# Minibinder variants against MgrA

The target is the HTH-type transcriptional regulator MgrA.

Target sequence: MKKQVKTINDSLVRIYGDILWIEENELRQSRFKDLTIKDMHAINAITMYDKKKASQVAKELHLTPGTLTSTINRLEKKDYVKRIRSSNDRRVIRLGLTKKGRLMYRAHDAFHRMMIDSFLKDVEPDEIKTIEKALRNLENFLREHS

Starting binder and first lead: SKEEERKSKELLALFFRFHYYLKNGSVSGNAPASVIDQIDELTKTMSPKSIHDVSAIFFKAVL

The predicted pose of the binder on its target:
């Protein structure tokens, strides 16, 4: 019992750091090396086609409006993101991805899917279900304290 | 099965092609998207186990 909990805790800490390191390393060696990890997370939060409100994206990323504005200005200059005014309410600014932004989103999504699939080698379907349950519990905990 | 083995080899080749384009920057704007589309279509016809096995081989080779 104690040994298994310690093993899980050590793995969780290592996995978090290793995933970030892998993503950063791939980004720096790719054709998207003009982006930071935070830029990549912002592109992911905007998503392919949802045209989210800027306020919603700031909330999801835990950013102040000023910090989000700075990030979006930079990404707009680099042709990854565009601002969209609603035809029904001009006061609402929504965010979307350009063609270049959608390419980055899809490349990151594909790489991440391949990485997750590699983790699941030789893991039985019922074991995957247990992992999903544990991750959902963690997600719920984080959402309740955010 | 022989068809699943053929698809697995094809998927692995697509993964390396995707990786090559990202690393070398030798593709015009939509080429990585085309490879991603081919990966998506192929995996729709494959078992999860085959996809997991191919993905593990790929990541072992590139990391």
């Amino acid at each position: 019992m104690k040994k298994q909990v310690k093993t899980i805790n050590d793995s969780l800490v290592r996995i978090y750091g290793d995933i970030l390191w892998i993503e950063e390393n791939e980004l720096r060696q790719s054709r998207f090396k003009d982006l930071t990890i935070k830029d990549m997370h912002a592109i992911n939060a905007i998503t392919m086609y949802d045209k989210k409100k800027a306020s919603q994206v700031a909330k999801e990323l835990h950013l102040t409006p000023g910090t989000l504005t700075s990030t979006i200005n930079r990404l707009e200059k680099k042709d990854y993101v565009k601002r969209i005014r609603s035809s029904n309410d001009r006061r609402v600014i929504r965010l979307g991805l350009t063609k270049k932004g959608r390419l980055m989103y899809r490349a990151h999504d594909a790489f991440h899917r391949m990485m997750i699939d590699s983790f699941l080698k030789d893991v039985e379907p019922d074991e995957i279900k247990t992992i999903e349950k544990a991750l959902r519990n963690l997600e719920n905990f984080l959402r309740e304290h955010s | 099965s022989k068809e699943e083995e053929r698809k697995s080899k094809e998927l692995l080749a697509l993964f390396f092609r995707f990786h090559y384009y990202l690393k070398n920057g030798s593709v015009s704007g939509n080429a990585p998207a085309s490879v991603i589309d081919q990966i998506d279509e192929l995996t729709k016809t494959m078992s999860p186990k085959s996809i997991h096995d191919v993905s593990a081989i790929f990541f072992k080779a590139v990391l």

All structures and binding outcomes here are computed predictions, not laboratory measurements.

## Variant 1: N30T

Is the binder mutation N30T likely to hurt the interaction?

Result: Yes, it is predicted to hurt. N30, in binder helix 2, has no steady target contact, and the variant cannot be placed reliably, so contacts do not explain the loss.

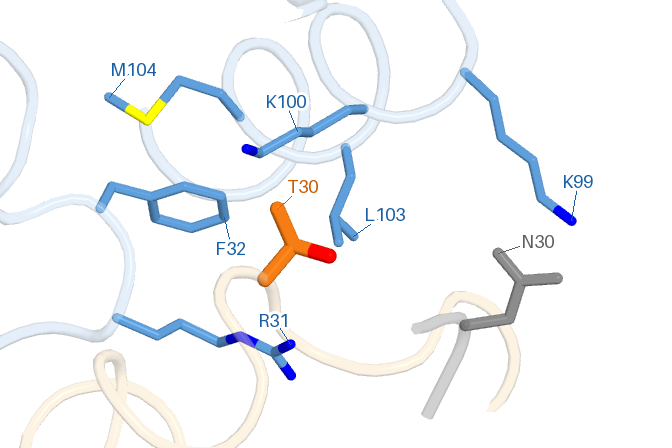
N30T is overlaid on the earlier pose near target R31, F32, K99 and L103, with the old side chain gray, the new one orange and target residues blue. Each close-up shows one of several predicted models, with close polar atoms joined by dashes; only those that persist from model to model count as bonds in the text.

## Variant 2: H19Y

Is H19Y likely to gain or lose affinity?

Result: It is predicted to lose affinity. H19, in binder helix 1, only grazes target E26. The variant's binding position is uncertain, though the larger tyrosine may fit poorly here.

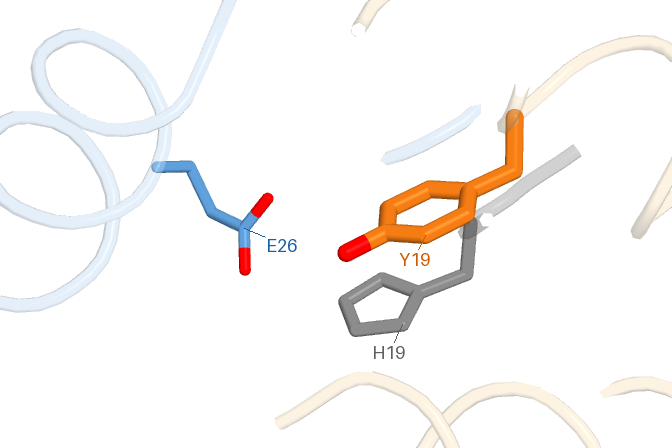
H19Y is shown beside target E26.

## Variant 3: A33S/F59L

Does A33S/F59L weaken or strengthen binding?

Result: It weakens predicted binding. Binder A33, in helix 2, brushes target L103 and R106, while F59, in helix 3, rests against target F111, M114, M115 and S118. Leucine may fit that largely nonpolar patch less well, but no dependable complex emerges and neither mutation is isolated.

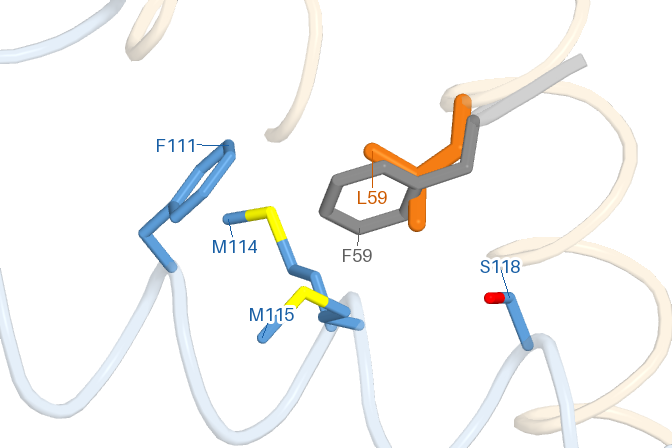
F59L is shown with target F111, M114, M115 and S118.

## Variant 4: D40E/M46I

After D40E/M46I, how well does the binder bind?

Result: Less well, by prediction. Binder D40, in helix 2, forms a salt bridge with target R113, while loop residue M46 has no lasting target contact. The variant's placement is unresolved, and either mutation could be responsible.

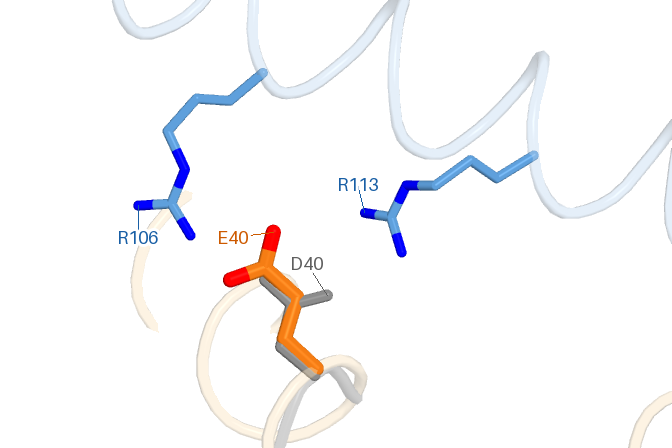
D40E is overlaid on the earlier pose near target R106 and R113.

## Variant 5: D37E

Would D37E tighten or loosen the grip on the target?

Result: It is expected to loosen it. D37, in binder helix 2, forms a salt bridge with target R106. Glutamate keeps the charge but adds a methylene group, so reach may matter, although its own contacts are uncertain.

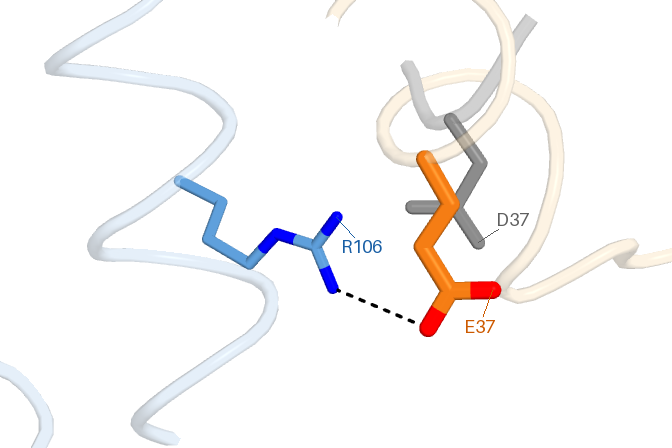
D37E is shown beside target R106.

## Variant 6: L22I/L63V

Does L22I/L63V improve or worsen binding?

Result: It worsens modelled binding. Binder L22, in helix 1, shares a backbone hydrogen bond with target R31, and the binder's terminal L63 lies against target I22. Both replacements branch close to the backbone and may fit differently, but there is no trustworthy structure to check.

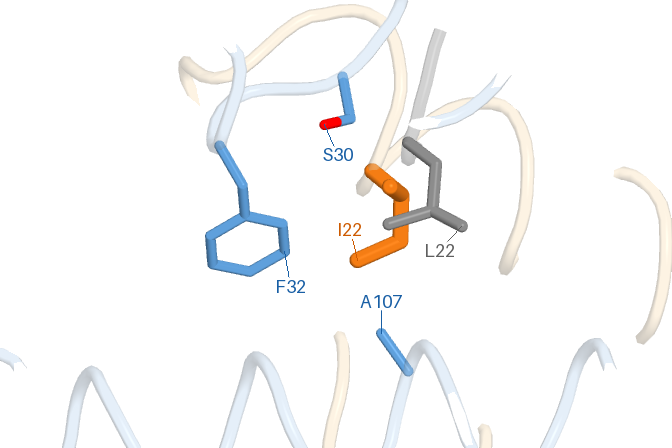
L22I is shown with target S30, F32 and A107.

## Variant 7: K49Y/H52Y

Is K49Y/H52Y likely to harm the interaction?

Result: Yes, the prediction is weaker binding. In binder helix 3, K49 has no steady target partner, while H52 leans on target D117 and L120. The tyrosines cannot be positioned reliably, leaving the cause open.

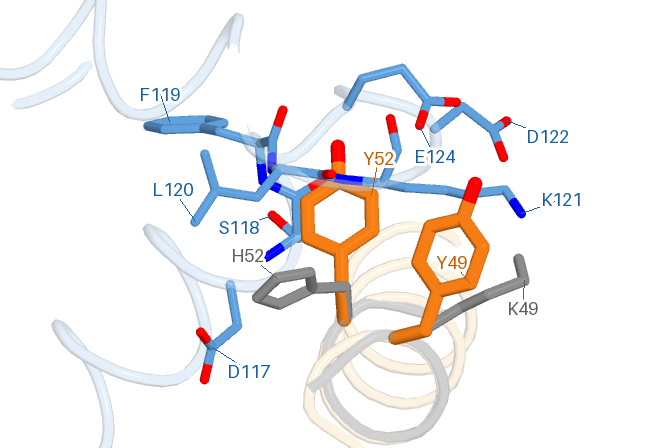
K49Y/H52Y is overlaid on the earlier pose near target D117, L120, K121 and E124.

## Variant 8: F58E

Should F58E gain or lose affinity?

Result: A loss is predicted. F58, in binder helix 3, sits against target M114. The new contacts are unknown, but replacing a ring with a carboxylate probably sacrifices nonpolar packing.

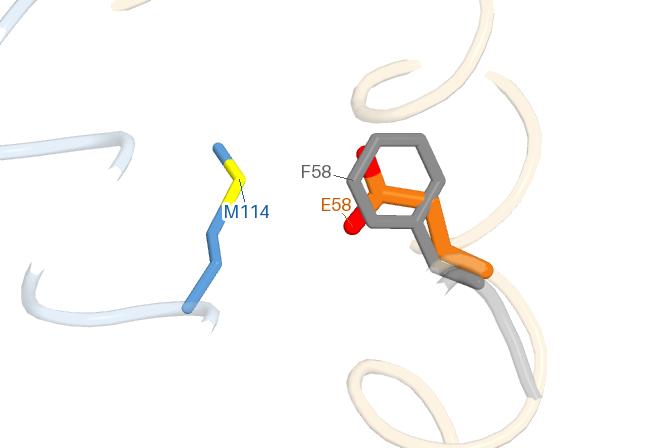
F58E is overlaid on the earlier pose beside target M114.

## Variant 9: F59Q

Does F59Q weaken or strengthen binding?

Result: It weakens computed binding. Binder F59 covers target F111, M114, M115 and S118, whereas the variant finds no convincing binding position. Glutamine's polar amide is probably costly to bury in this patch.

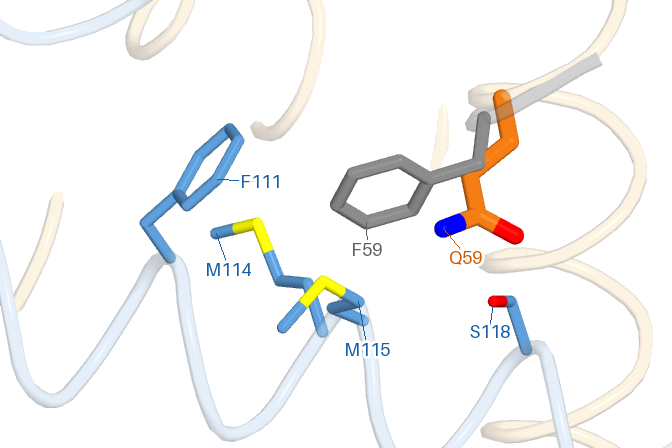
F59Q is overlaid on the earlier pose near target F111, M114, M115 and S118.

## Variant 10: A33Y/H52F

How well does the binder bind after A33Y/H52F?

Result: It is expected to bind less well. Binder A33 skims target L103 and R106, and binder H52 meets target D117 and L120. Added bulk at 33 or lost polarity at 52 could matter, but the modelled complex is too uncertain to tell. The starting design remains the current lead.

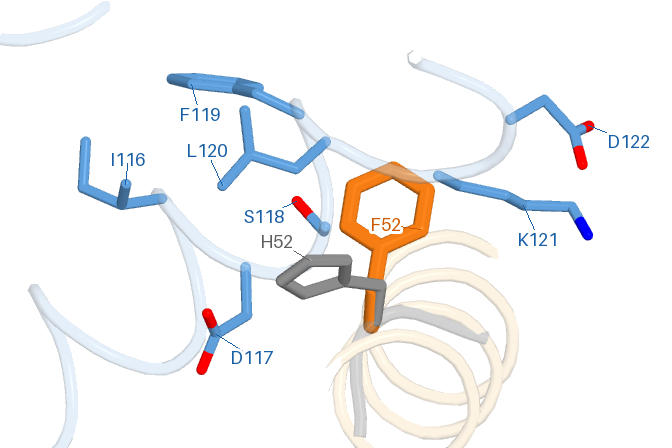
H52F is overlaid on the earlier pose near target D117, L120 and K121.

## Variant 11: N30D/H52R

Would N30D/H52R tighten or loosen the grip?

Result: It is predicted to tighten it. Binder D30 forms a salt bridge with target K99, which neutral asparagine cannot. Binder R52 keeps histidine's packing against target D117 and L120 and also reaches K121. Either mutation may contribute, and both are carried forward in the current lead.

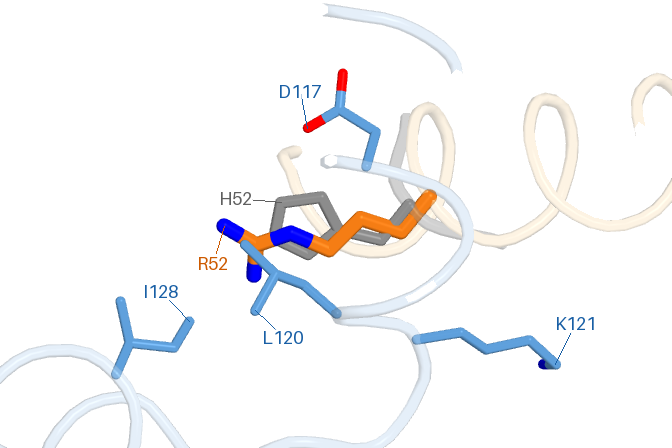
H52R is shown with target D117, L120, K121 and I128.

## Variant 12: F15M/G29D

Does F15M/G29D improve or worsen binding?

Result: It improves predicted binding. In binder helix 1, M15 rests on target M114 as F15 does. In helix 2, G29 only brushes target L103, whereas D29 forms a salt bridge with target R31. That charge pair is a plausible contributor, but the mutations are not tested apart. This variant becomes the current lead.

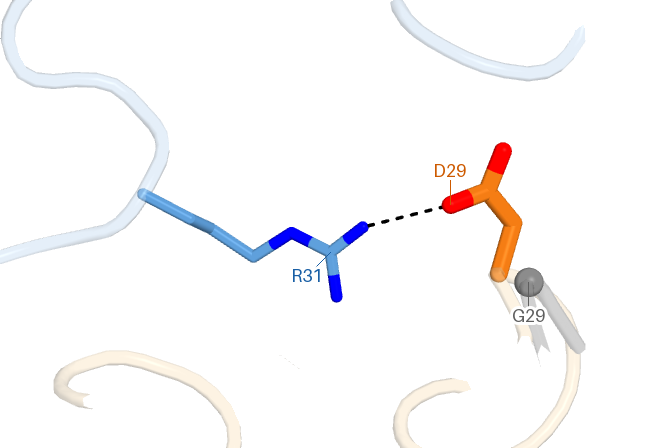
G29D is shown beside target R31.

## Variant 13: I36V/L63K

Is I36V/L63K likely to hurt the interaction?

Result: Yes, and the predicted loss is large. Binder I36, in helix 2, lies against target R106 and A110, and binder L63 against target I22. Valine is shorter and lysine is charged, so both may erode nonpolar packing, though no reliable complex shows this. Neither mutation is kept.

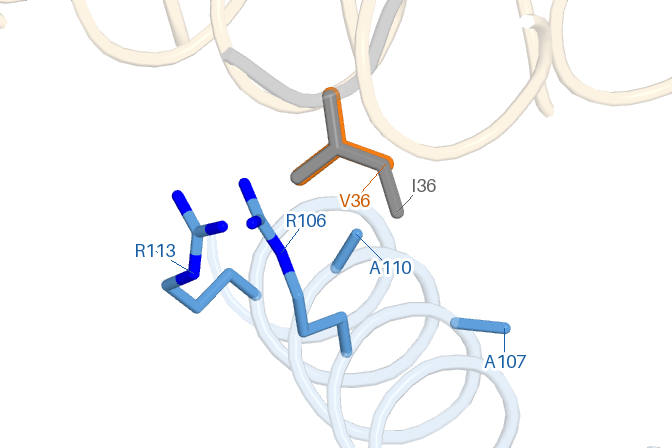
I36V is shown with target R106, A107, A110 and R113.

## Variant 14: R52H

Is R52H likely to gain or lose affinity?

Result: It is predicted to lose affinity. Like arginine, binder H52 contacts target D117 and L120. It even adds a hydrogen bond to the D117 backbone, and binder A56 gains contact with target S118, so contacts alone do not explain the loss. Arginine's positive charge may better complement D117, and this single reversal suggests that H52R helps in variant 11. The current lead keeps R52.

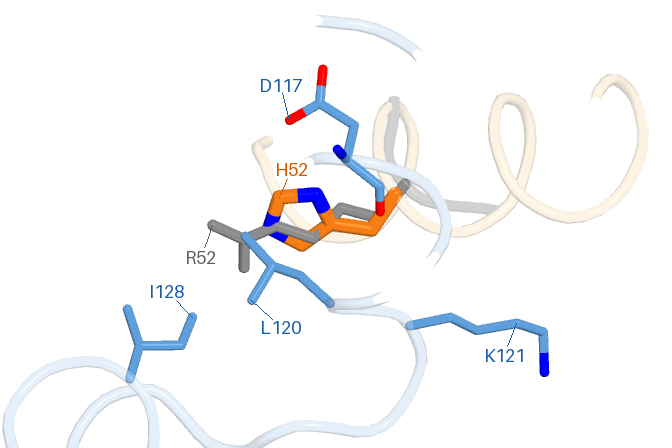
R52H is shown with target D117, L120, K121 and I128.

## Variant 15: F59I

Does F59I weaken or strengthen binding?

Result: It strengthens modelled binding. Binder I59 retains phenylalanine's contacts with target F111, M114, M115 and S118, and binder A56 now meets S118 too. The patch apparently suits a nonpolar side chain without requiring a ring. The earlier loss with leucine could reflect its different shape or the accompanying A33S. I59 joins the current lead.

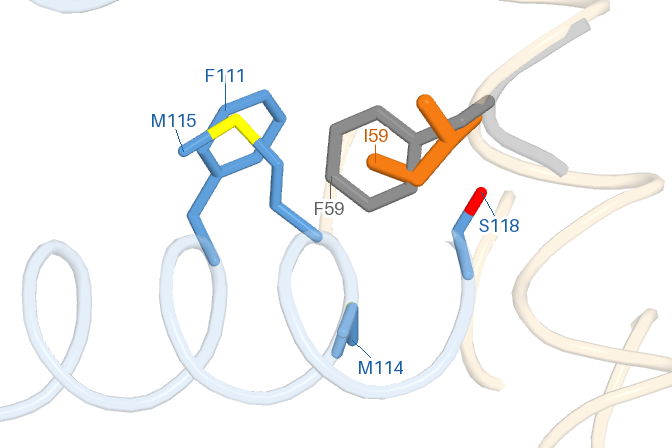
F59I is shown with target F111, M114, M115 and S118.

## Variant 16: P32L

After P32L, how well does the binder bind?

Result: Far better, by prediction. In binder helix 2, P32 contacts only target L103, while L32 also reaches target R31 and F32. Binder Y21 gains a hydrogen bond involving backbone with target R31, and binder L22 settles against target S30 and F32. Leucine may fill the space between the target's loop and helix, helping helix 1 to seat as well. This variant becomes the current lead.

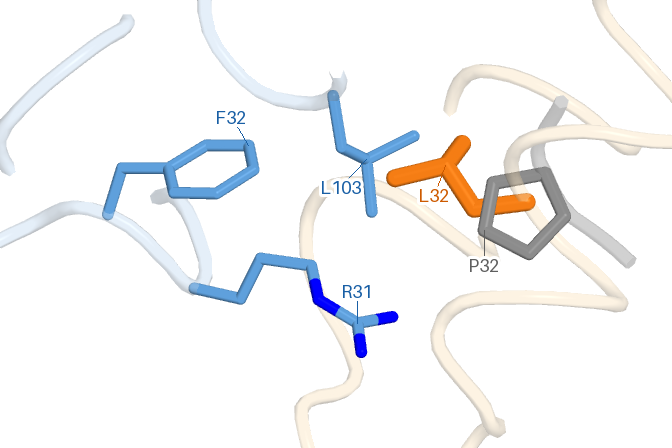
P32L is shown with target R31, F32 and L103.

## The overall best design

Variant 16 ranks best, with far better predicted binding than the start. It carries F15M/G29D/N30D/P32L/H52R/F59I.

Final sequence: SKEEERKSKELLALMFRFHYYLKNGSVSDDALASVIDQIDELTKTMSPKSIRDVSAIFIKAVL

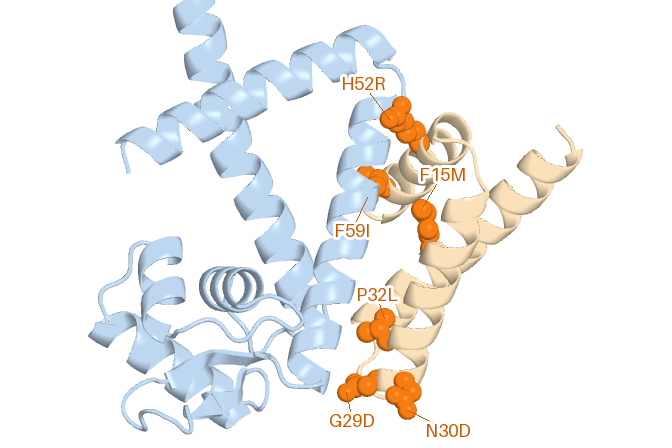
The final complex shows the target in pale blue and the binder in pale orange, with side chains that differ from the start as orange spheres.

## What MgrA wants from a binder

The predictions favor a nonpolar core around target F111, M114 and M115, supplied by binder M15, F18, I39, F58 and I59, with isoleucine preferred to phenylalanine at 59. They strongly favor leucine over proline at binder position 32, which engages the target's S30–F32 loop alongside binder Y21 and L22. Binder I36 and L63 add further packing.

Around that core, they favor complementary charges. Binder D29, D30, D37 and D40 pair with target R31, K99, R106 and R113, respectively, and binder R52 lies against target D117.

They advise against glutamate at binder position 58 or glutamine at 59, against lengthening D37, and against H19Y or N30T. The large predicted loss with I36V/L63K warrants caution at both sites, although, as with the other losing pairs, it cannot be assigned to one mutation.